# Reshaping a nanobody against a lipoyl-binding domain-containing protein

The target is a lipoyl-binding domain-containing protein, or one domain of it: MAEEVHAEIVASVLEVLVKKGDAIAAGDTIVLLESMKMEIPVLAEVAGTIGDVSVSVGDVIQAGDLIAVIDD

The starting nanobody, numbered sequentially along its chain: QVQLQESGGGLVQPGGSLRLSCAASGFADSNPTMYWVRQAPEKGLEWVSTIKDSGGTTYYKDSVKGRFTVSRDNAKNTLYLQMNSLKPEDAAQYYCAALDITEYGPDLYRGQGTQVTVSS

Backbone model:
């Protein structure tokens, strides 16, 4: 089963901390976003393997946009 | 209208403790995700902690894990940050922020902040 990780806010992407194939644990940071000048991390809520990363540093993303997929 | 008001800041010695409060009102979402962020002089707004699922789920920046505890009182709509073993590096203006999910989409709000000063 794949778990899709979606943006919850309008933000720009400051850092992408994962790549396809990375093992990830719950609580690990997937990306660091900036909104209203605040750094807001997007954290994994499940453990698994990163199957896809849909954003890049510098992107402006909207609420609902896909950020990453966690396989397992 | 959404309102966030922080309090509880002050001056403490290294190793001391403070408890910050954030009174929240006016949200459409009864269980908004809430955050603590902080800003040291000439720095950006740094994430400190997240609380979601009505307090069931918490996350912390690595440098504060084990020293800070985020919690909320859902009946009072109040967010707390218990800060123990304070270090000079923790001195900053601390803000609470909240993500309100409305019928028109999510809105992110931030309060005015409360100052924490750590000095001997």
């Amino acid at each position: 089963m794949a778990e899709e990780v979606h943006a919850e806010i309008v933000a720009s992407v400051l850092e992408v901390l994962v790549k396809k194939g990375d093992a990830i644990a719950a609580g690990d940071t997937i990306v660091l976003l900036e909104s209203m000048k605040m750094e807001i991390p997007v954290l994994a809520e499940v453990a698994g393997t990163i199957g896809d990363v849909s954003v890049s540093v510098g992107d402006v993303i909207q609420a609902g946009d896909l950020i990453a997929v966690i396989d397992d | 209208q959404v309102q966030l008001q922080e309090s509880g800041g002050g001056l403490v010695q290294p190793g001391g403790s403070l408890r910050l409060s954030c009174a929240a009102s006016g949200f459409a979402d009864s269980n908004p995700t809430m955050y603590w962020v902080r800003q040291a002089p000439e720095k950006g707004l740094e994430w400190v902690s997240t609380i979601k699922d009505s307090g069931g789920t918490t996350y912390y920046k690595d440098s504060v894990k084990g020293r800070f505890t985020v919690s909320r009182d859902n009946a009072k709509n109040t967010l707390y940050l218990q800060m123990n073993s304070l270090k000079p590096e923790d001195a900053a203006q601390y803000y609470c922020a909240a993500l309100d999910i409305t019928e028109y989409g999510p809105d992110l709000y931030r309060g005015q902040g409360t100052q924490v000063t750590v000095s001997s």

Every structure and every verdict on binding here comes from computation, not measurement.

## The hydrophobic contacts

Does binding get worse or better when the binder carries I101R, E103D and L108P, all in CDR3? Much worse, the prediction says. Ile101 and Glu103 have no steady contacts to lose, but Leu108 rests against the target's Met36 and Met38, and the variant cannot be placed reliably on the target. Proline may cost that contact and distort the backbone, though this trial cannot single it out.

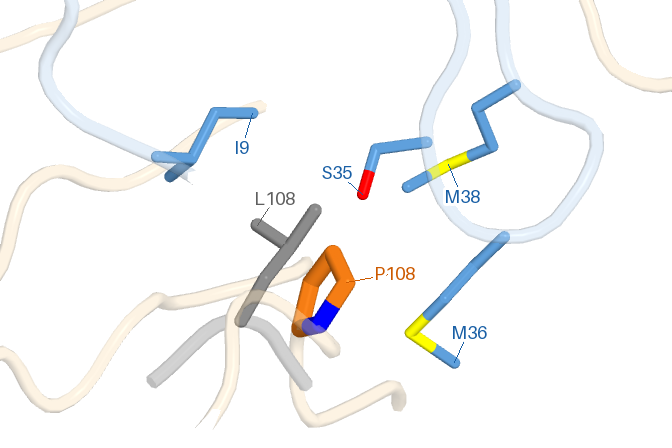
L108P is shown with the old side chain in gray, the new one in orange, and the target's Ile9, Ser35, Met36 and Met38 in blue. Dashes in these pictures mark polar contacts in a single prediction; the text goes by what most predictions agree on, which may be fewer bonds.

Does binding rise after Y59I, in CDR2? No, it is predicted to fall sharply. The binder's Tyr59 lies against the target's Gly27 and Leu43; with isoleucine, no convincing complex emerges. Glycine leaves the target's backbone exposed, and a broad ring probably covers such a surface better than a short, branched side chain.

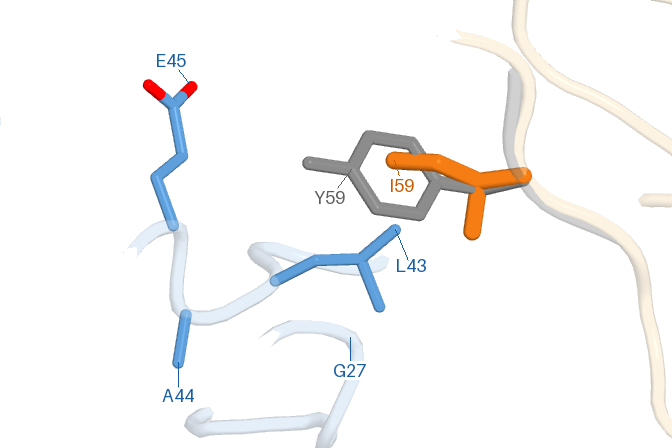
Y59I is overlaid on the earlier pose, beside the target's Gly27 and Leu43.

How should we rate Y35L in CDR1 together with L99Y in CDR3? Very harmful to predicted binding. The binder's Tyr35 meets the target's Ile40 and its Leu99 meets Ile9, whereas the variant's position is uncertain. Shrinking one side chain could leave a gap, and enlarging the other could cause crowding.

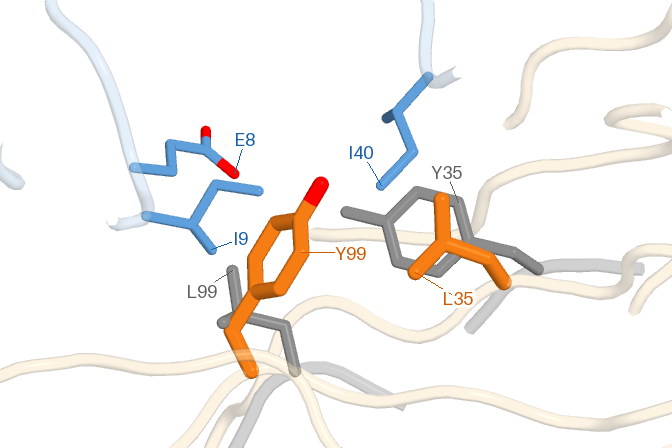
L99Y and Y35L appear with the target's Glu8, Ile9 and Ile40.

Does binding go down after L108F alone? Yes, predicted binding drops steeply. Leucine's fit against the target's Met36 and Met38 gives way to no dependable arrangement. Phenylalanine is also hydrophobic and often sits well beside methionine, so size and shape seem to matter here. The starting sequence remains the working design.

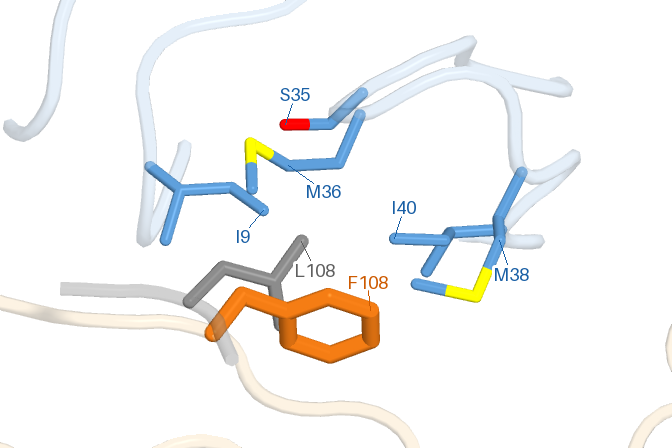
L108F appears with target residues including Met36, Met38 and Ile40.

## Around the target's Glu8 and Glu45

Were the binder to carry P106N in CDR3, how would it fare? Better, by prediction, and the change enters the working design. Pro106 leans on the target's Ala63; Asn106 instead forms a hydrogen bond to the backbone of the target's Glu8. The binder's Leu99 also gains contact with Glu8, while its Lys52 loses a salt bridge to that residue. Proline cannot donate a hydrogen bond, so the new bond and packing plausibly outweigh the loss.

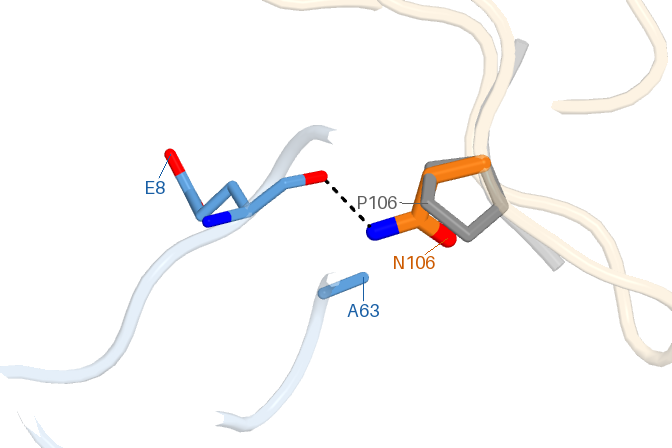
P106N appears with the target's Glu8 and Ala63.

If Y35L, Y59F and N106R were the only differences from the working design, would binding stay the same? No, a large decrease is predicted. The original residues touch the target at Ile40, at Gly27 and Leu43, and at the Glu8 backbone, respectively; their replacements yield no trustworthy complex. Y59F removes only a hydroxyl, but in this company we cannot tell whether it is tolerated.

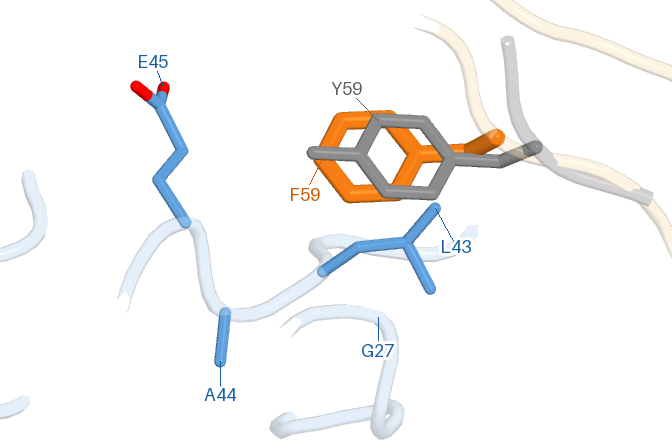
Y59F appears with the target's Gly27, Leu43, Ala44 and Glu45.

Is binding worse or better with K52R in CDR2 and I101K in CDR3? Better, as computed, and both changes are carried forward. Lys52 forms a salt bridge with the target's Glu45; Arg52 keeps it, presses against that residue and also bridges to Glu8. Ile101 only grazes Glu8, while Lys101 pairs with its charge. Arginine's broad charged tip and an added lysine would both suit this acidic patch, so neither gets sole credit.

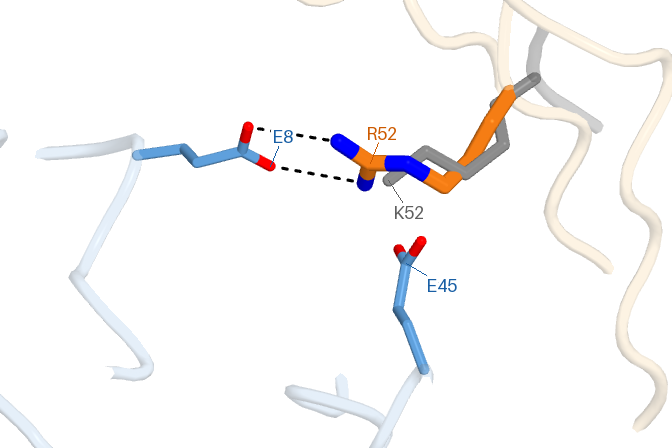
K52R appears with the target's Glu8 and Glu45.

## The target's Ile9, Ile40 and methionines

Does binding rise with Y35D and L99Y? No, modelled binding falls a long way. The binder's Tyr35 covers the target's Ile40, and its Leu99 now touches Glu8 and Ile9; the variant finds no clear seat. Aspartate is a poor partner for a hydrophobic side chain, and tyrosine may be too bulky at 99.

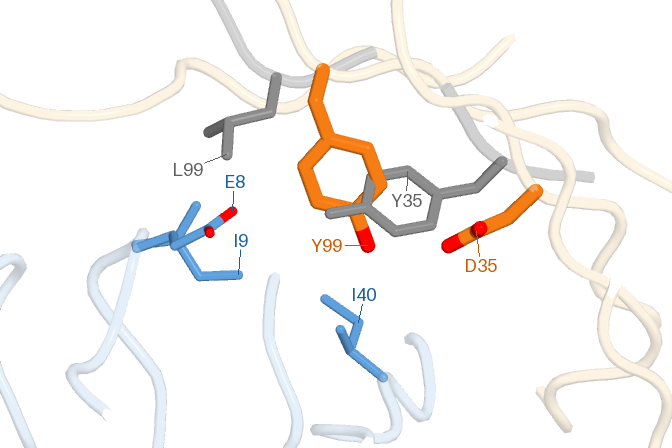
L99Y and Y35D appear with the target's Glu8, Ile9 and Ile40.

How does Y35M rate on its own? Very harmful to predicted binding. Where tyrosine sits firmly against the target's Ile40, methionine hardly reaches it. This trial isolates the position, and suggests that a flexible hydrophobic chain cannot supply the broad, rigid surface of tyrosine.

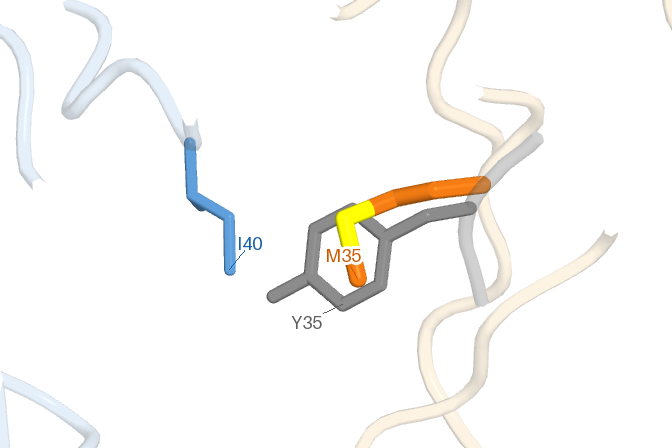
Y35M appears with the target's Ile40.

Does binding go down after L99I, N106G and L108D? Yes, far down in the prediction. Beforehand, the binder's Leu99 touches Glu8 and Ile9, Asn106 bonds to Glu8, and Leu108 nestles against the target's Ser35, Met36 and Met38. Afterwards, contacts cannot be assigned with confidence. A charge beside the methionines is a likely cost, though altered branching at 99 or a looser loop at 106 could contribute.

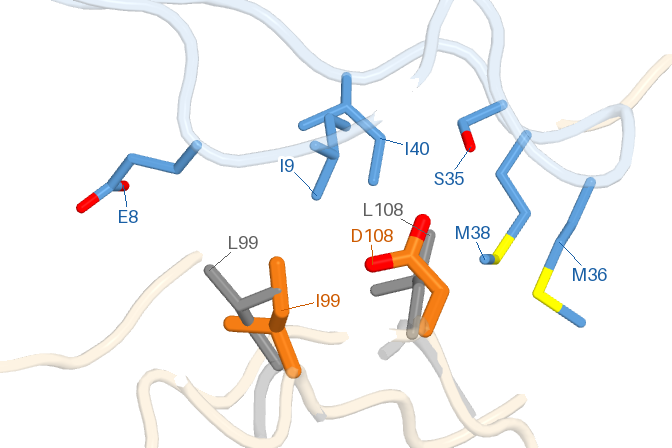
L108D and L99I are overlaid on the earlier pose, with the target's Glu8, Ile9, Met36 and Met38.

How would a binder with Y35F, L99G and Y109W fare? Its expected binding is far below that of the working design. Tyr35 and Leu99 cover the target's Ile40 and Ile9, while Tyr109 in CDR3 merely brushes Met36; the variant has no well-defined placement. Glycine removes the side chain at 99 altogether, which might suffice, so the aromatic swaps cannot be judged separately.

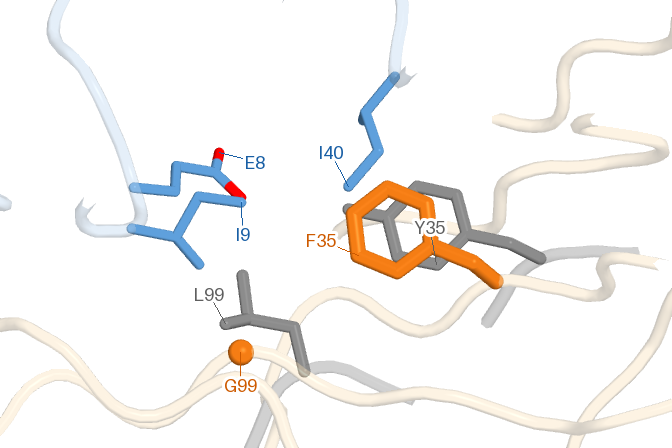
L99G and Y35F appear with the target's Glu8, Ile9 and Ile40.

## The polar contacts of CDR2 and CDR3

If only R52K and N106S differed, would binding hold steady? No, it is predicted to decrease greatly. Lys52 keeps the salt bridge to the target's Glu45, but lacks arginine's packing there and its bridge to Glu8. Ser106 still bonds to the Glu8 backbone, as asparagine does. The visible losses point toward position 52, although a retained hydrogen bond does not prove serine harmless.

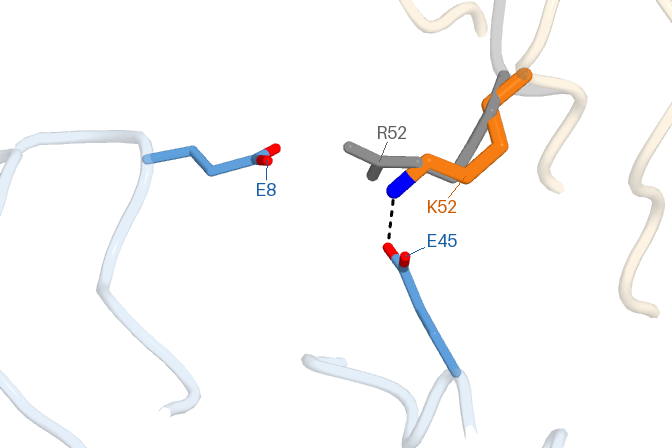
R52K appears with the target's Glu8 and Glu45.

Do N31D, N106P and L108P make binding worse or better? Much worse, as modelled. Asn31 in CDR1 has no stable partner, but the prolines replace residues that engage the target's Glu8 backbone and its Ser35, Met36 and Met38. No reliable complex results, perhaps because the prolines remove those interactions and constrain CDR3.

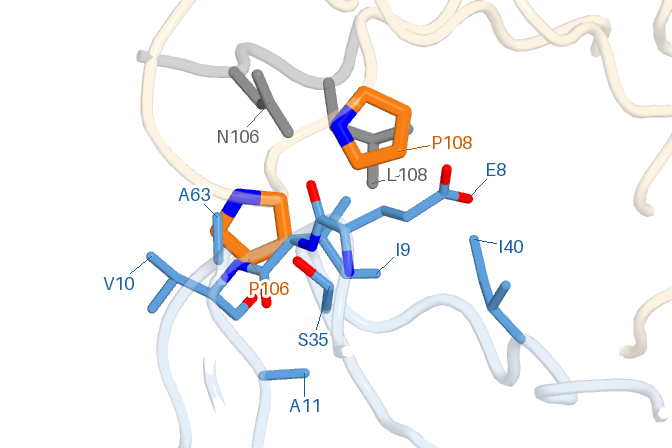
L108P and N106P are overlaid on the earlier pose, with the target's Glu8, Ile9, Ser35, Ile40 and Ala63.

## The outlying loop positions and the Leu43 patch

Does binding rise after S30Y in CDR1? No, predicted binding stays about level, and the working design keeps serine. Neither side chain makes lasting contact with the target, so the added ring apparently has nothing to rest on.

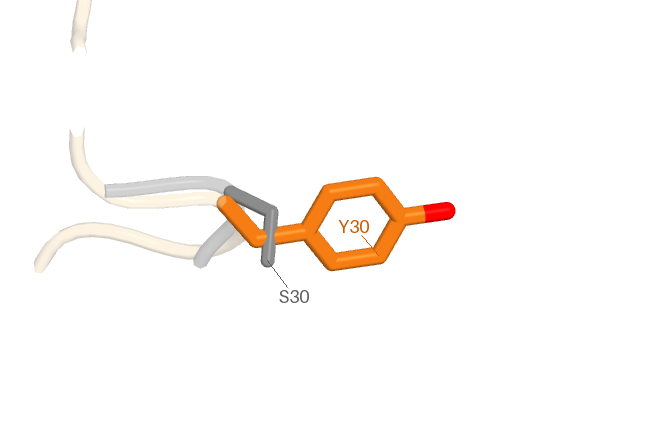
S30Y is shown with no target residue near enough to draw.

How should we rate Y59T, L99Y and K101Y together? Strongly harmful, the computation says. They replace the ring on the target's Gly27 and Leu43, the leucine on Glu8 and Ile9, and the charge paired with Glu8, leaving the binder's placement unresolved. Lost coverage, crowding and lost charge are all plausible causes.

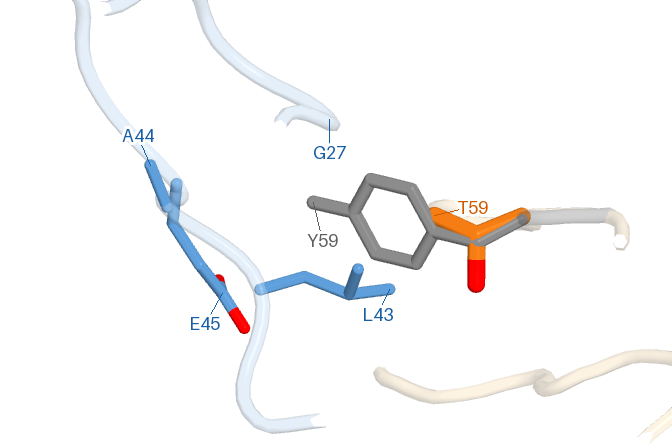
Y59T is overlaid on the earlier pose, beside the target's Gly27 and Leu43.

Does binding go down after D29S, T58V and G105S, one in each CDR? No, it is predicted to go up, and all three join the working design. None of these positions holds a steady contact with the target before or after, so the contacts do not explain the gain.

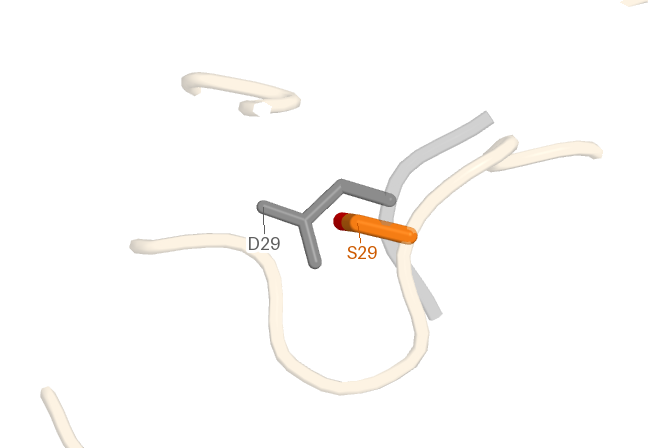
D29S is shown with no target residue near enough to draw.

Were the binder to carry Y35F and Y59P, how would it fare? Far worse than the working design, by prediction. The tyrosines lie on the target's Ile40 and on Gly27 and Leu43, and without them no credible complex appears. Proline removes a ring and may disturb the backbone, making it the likelier cause, but the hydroxyl at 35 could also matter.

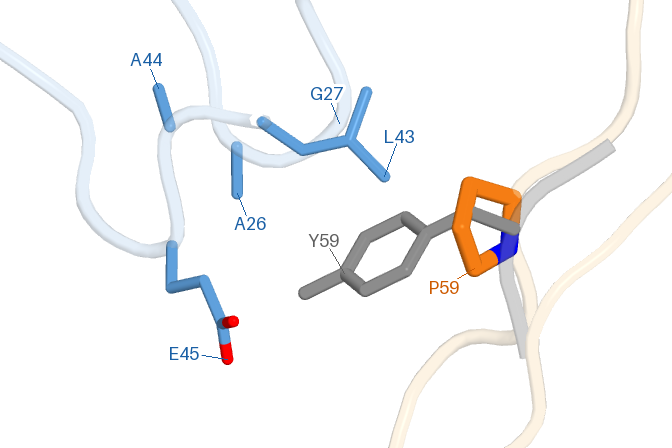
Y59P is overlaid on the earlier pose, with the target's Ala26, Gly27 and Leu43.

## The whole interface

The best design carries D29S, K52R, T58V, I101K, G105S and P106N, and is predicted to bind far better than the start: QVQLQESGGGLVQPGGSLRLSCAASGFASSNPTMYWVRQAPEKGLEWVSTIRDSGGTVYYKDSVKGRFTVSRDNAKNTLYLQMNSLKPEDAAQYYCAALDKTEYSNDLYRGQGTQVTVSS

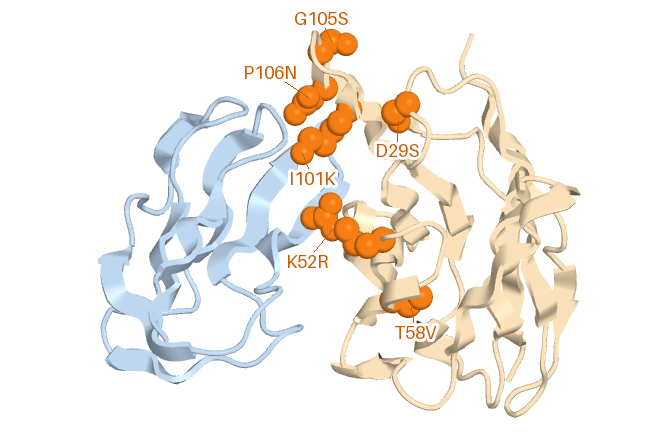
The final complex shows the target in pale blue and the binder in pale orange, with side chains that differ from the start as orange spheres.

What does this target want from a binder? The predictions favor hydrophobic side chains of particular shapes: Tyr35 on the target's Ile40, Tyr59 on Gly27 and Leu43, Leu99 on Glu8 and Ile9, and Leu108 among Ser35, Met36, Met38 and Ile40. Single changes support the choices at 35, 59 and 108; the case for Leu99 rests on combined changes.

The binder's framework also carries the modelled interface, though no trial tests it. Val37, Leu45, Ala97 and Arg110 gather around the target's Met38, and Trp47 covers Pro41 and Leu43. Leu45 and Arg110 also form hydrogen bonds to the target's backbone, at Glu39 and Met36 respectively.

Facing the target's acidic Glu8 and Glu45, the predictions favor long, positive side chains, with Arg52 and Lys101 together, and Asn106 as a partner for the Glu8 backbone. They disfavor trading Tyr35 or Tyr59 for a nonaromatic residue or enlarging Leu108, along with combinations that put proline, glycine or aspartate into the hydrophobic contacts.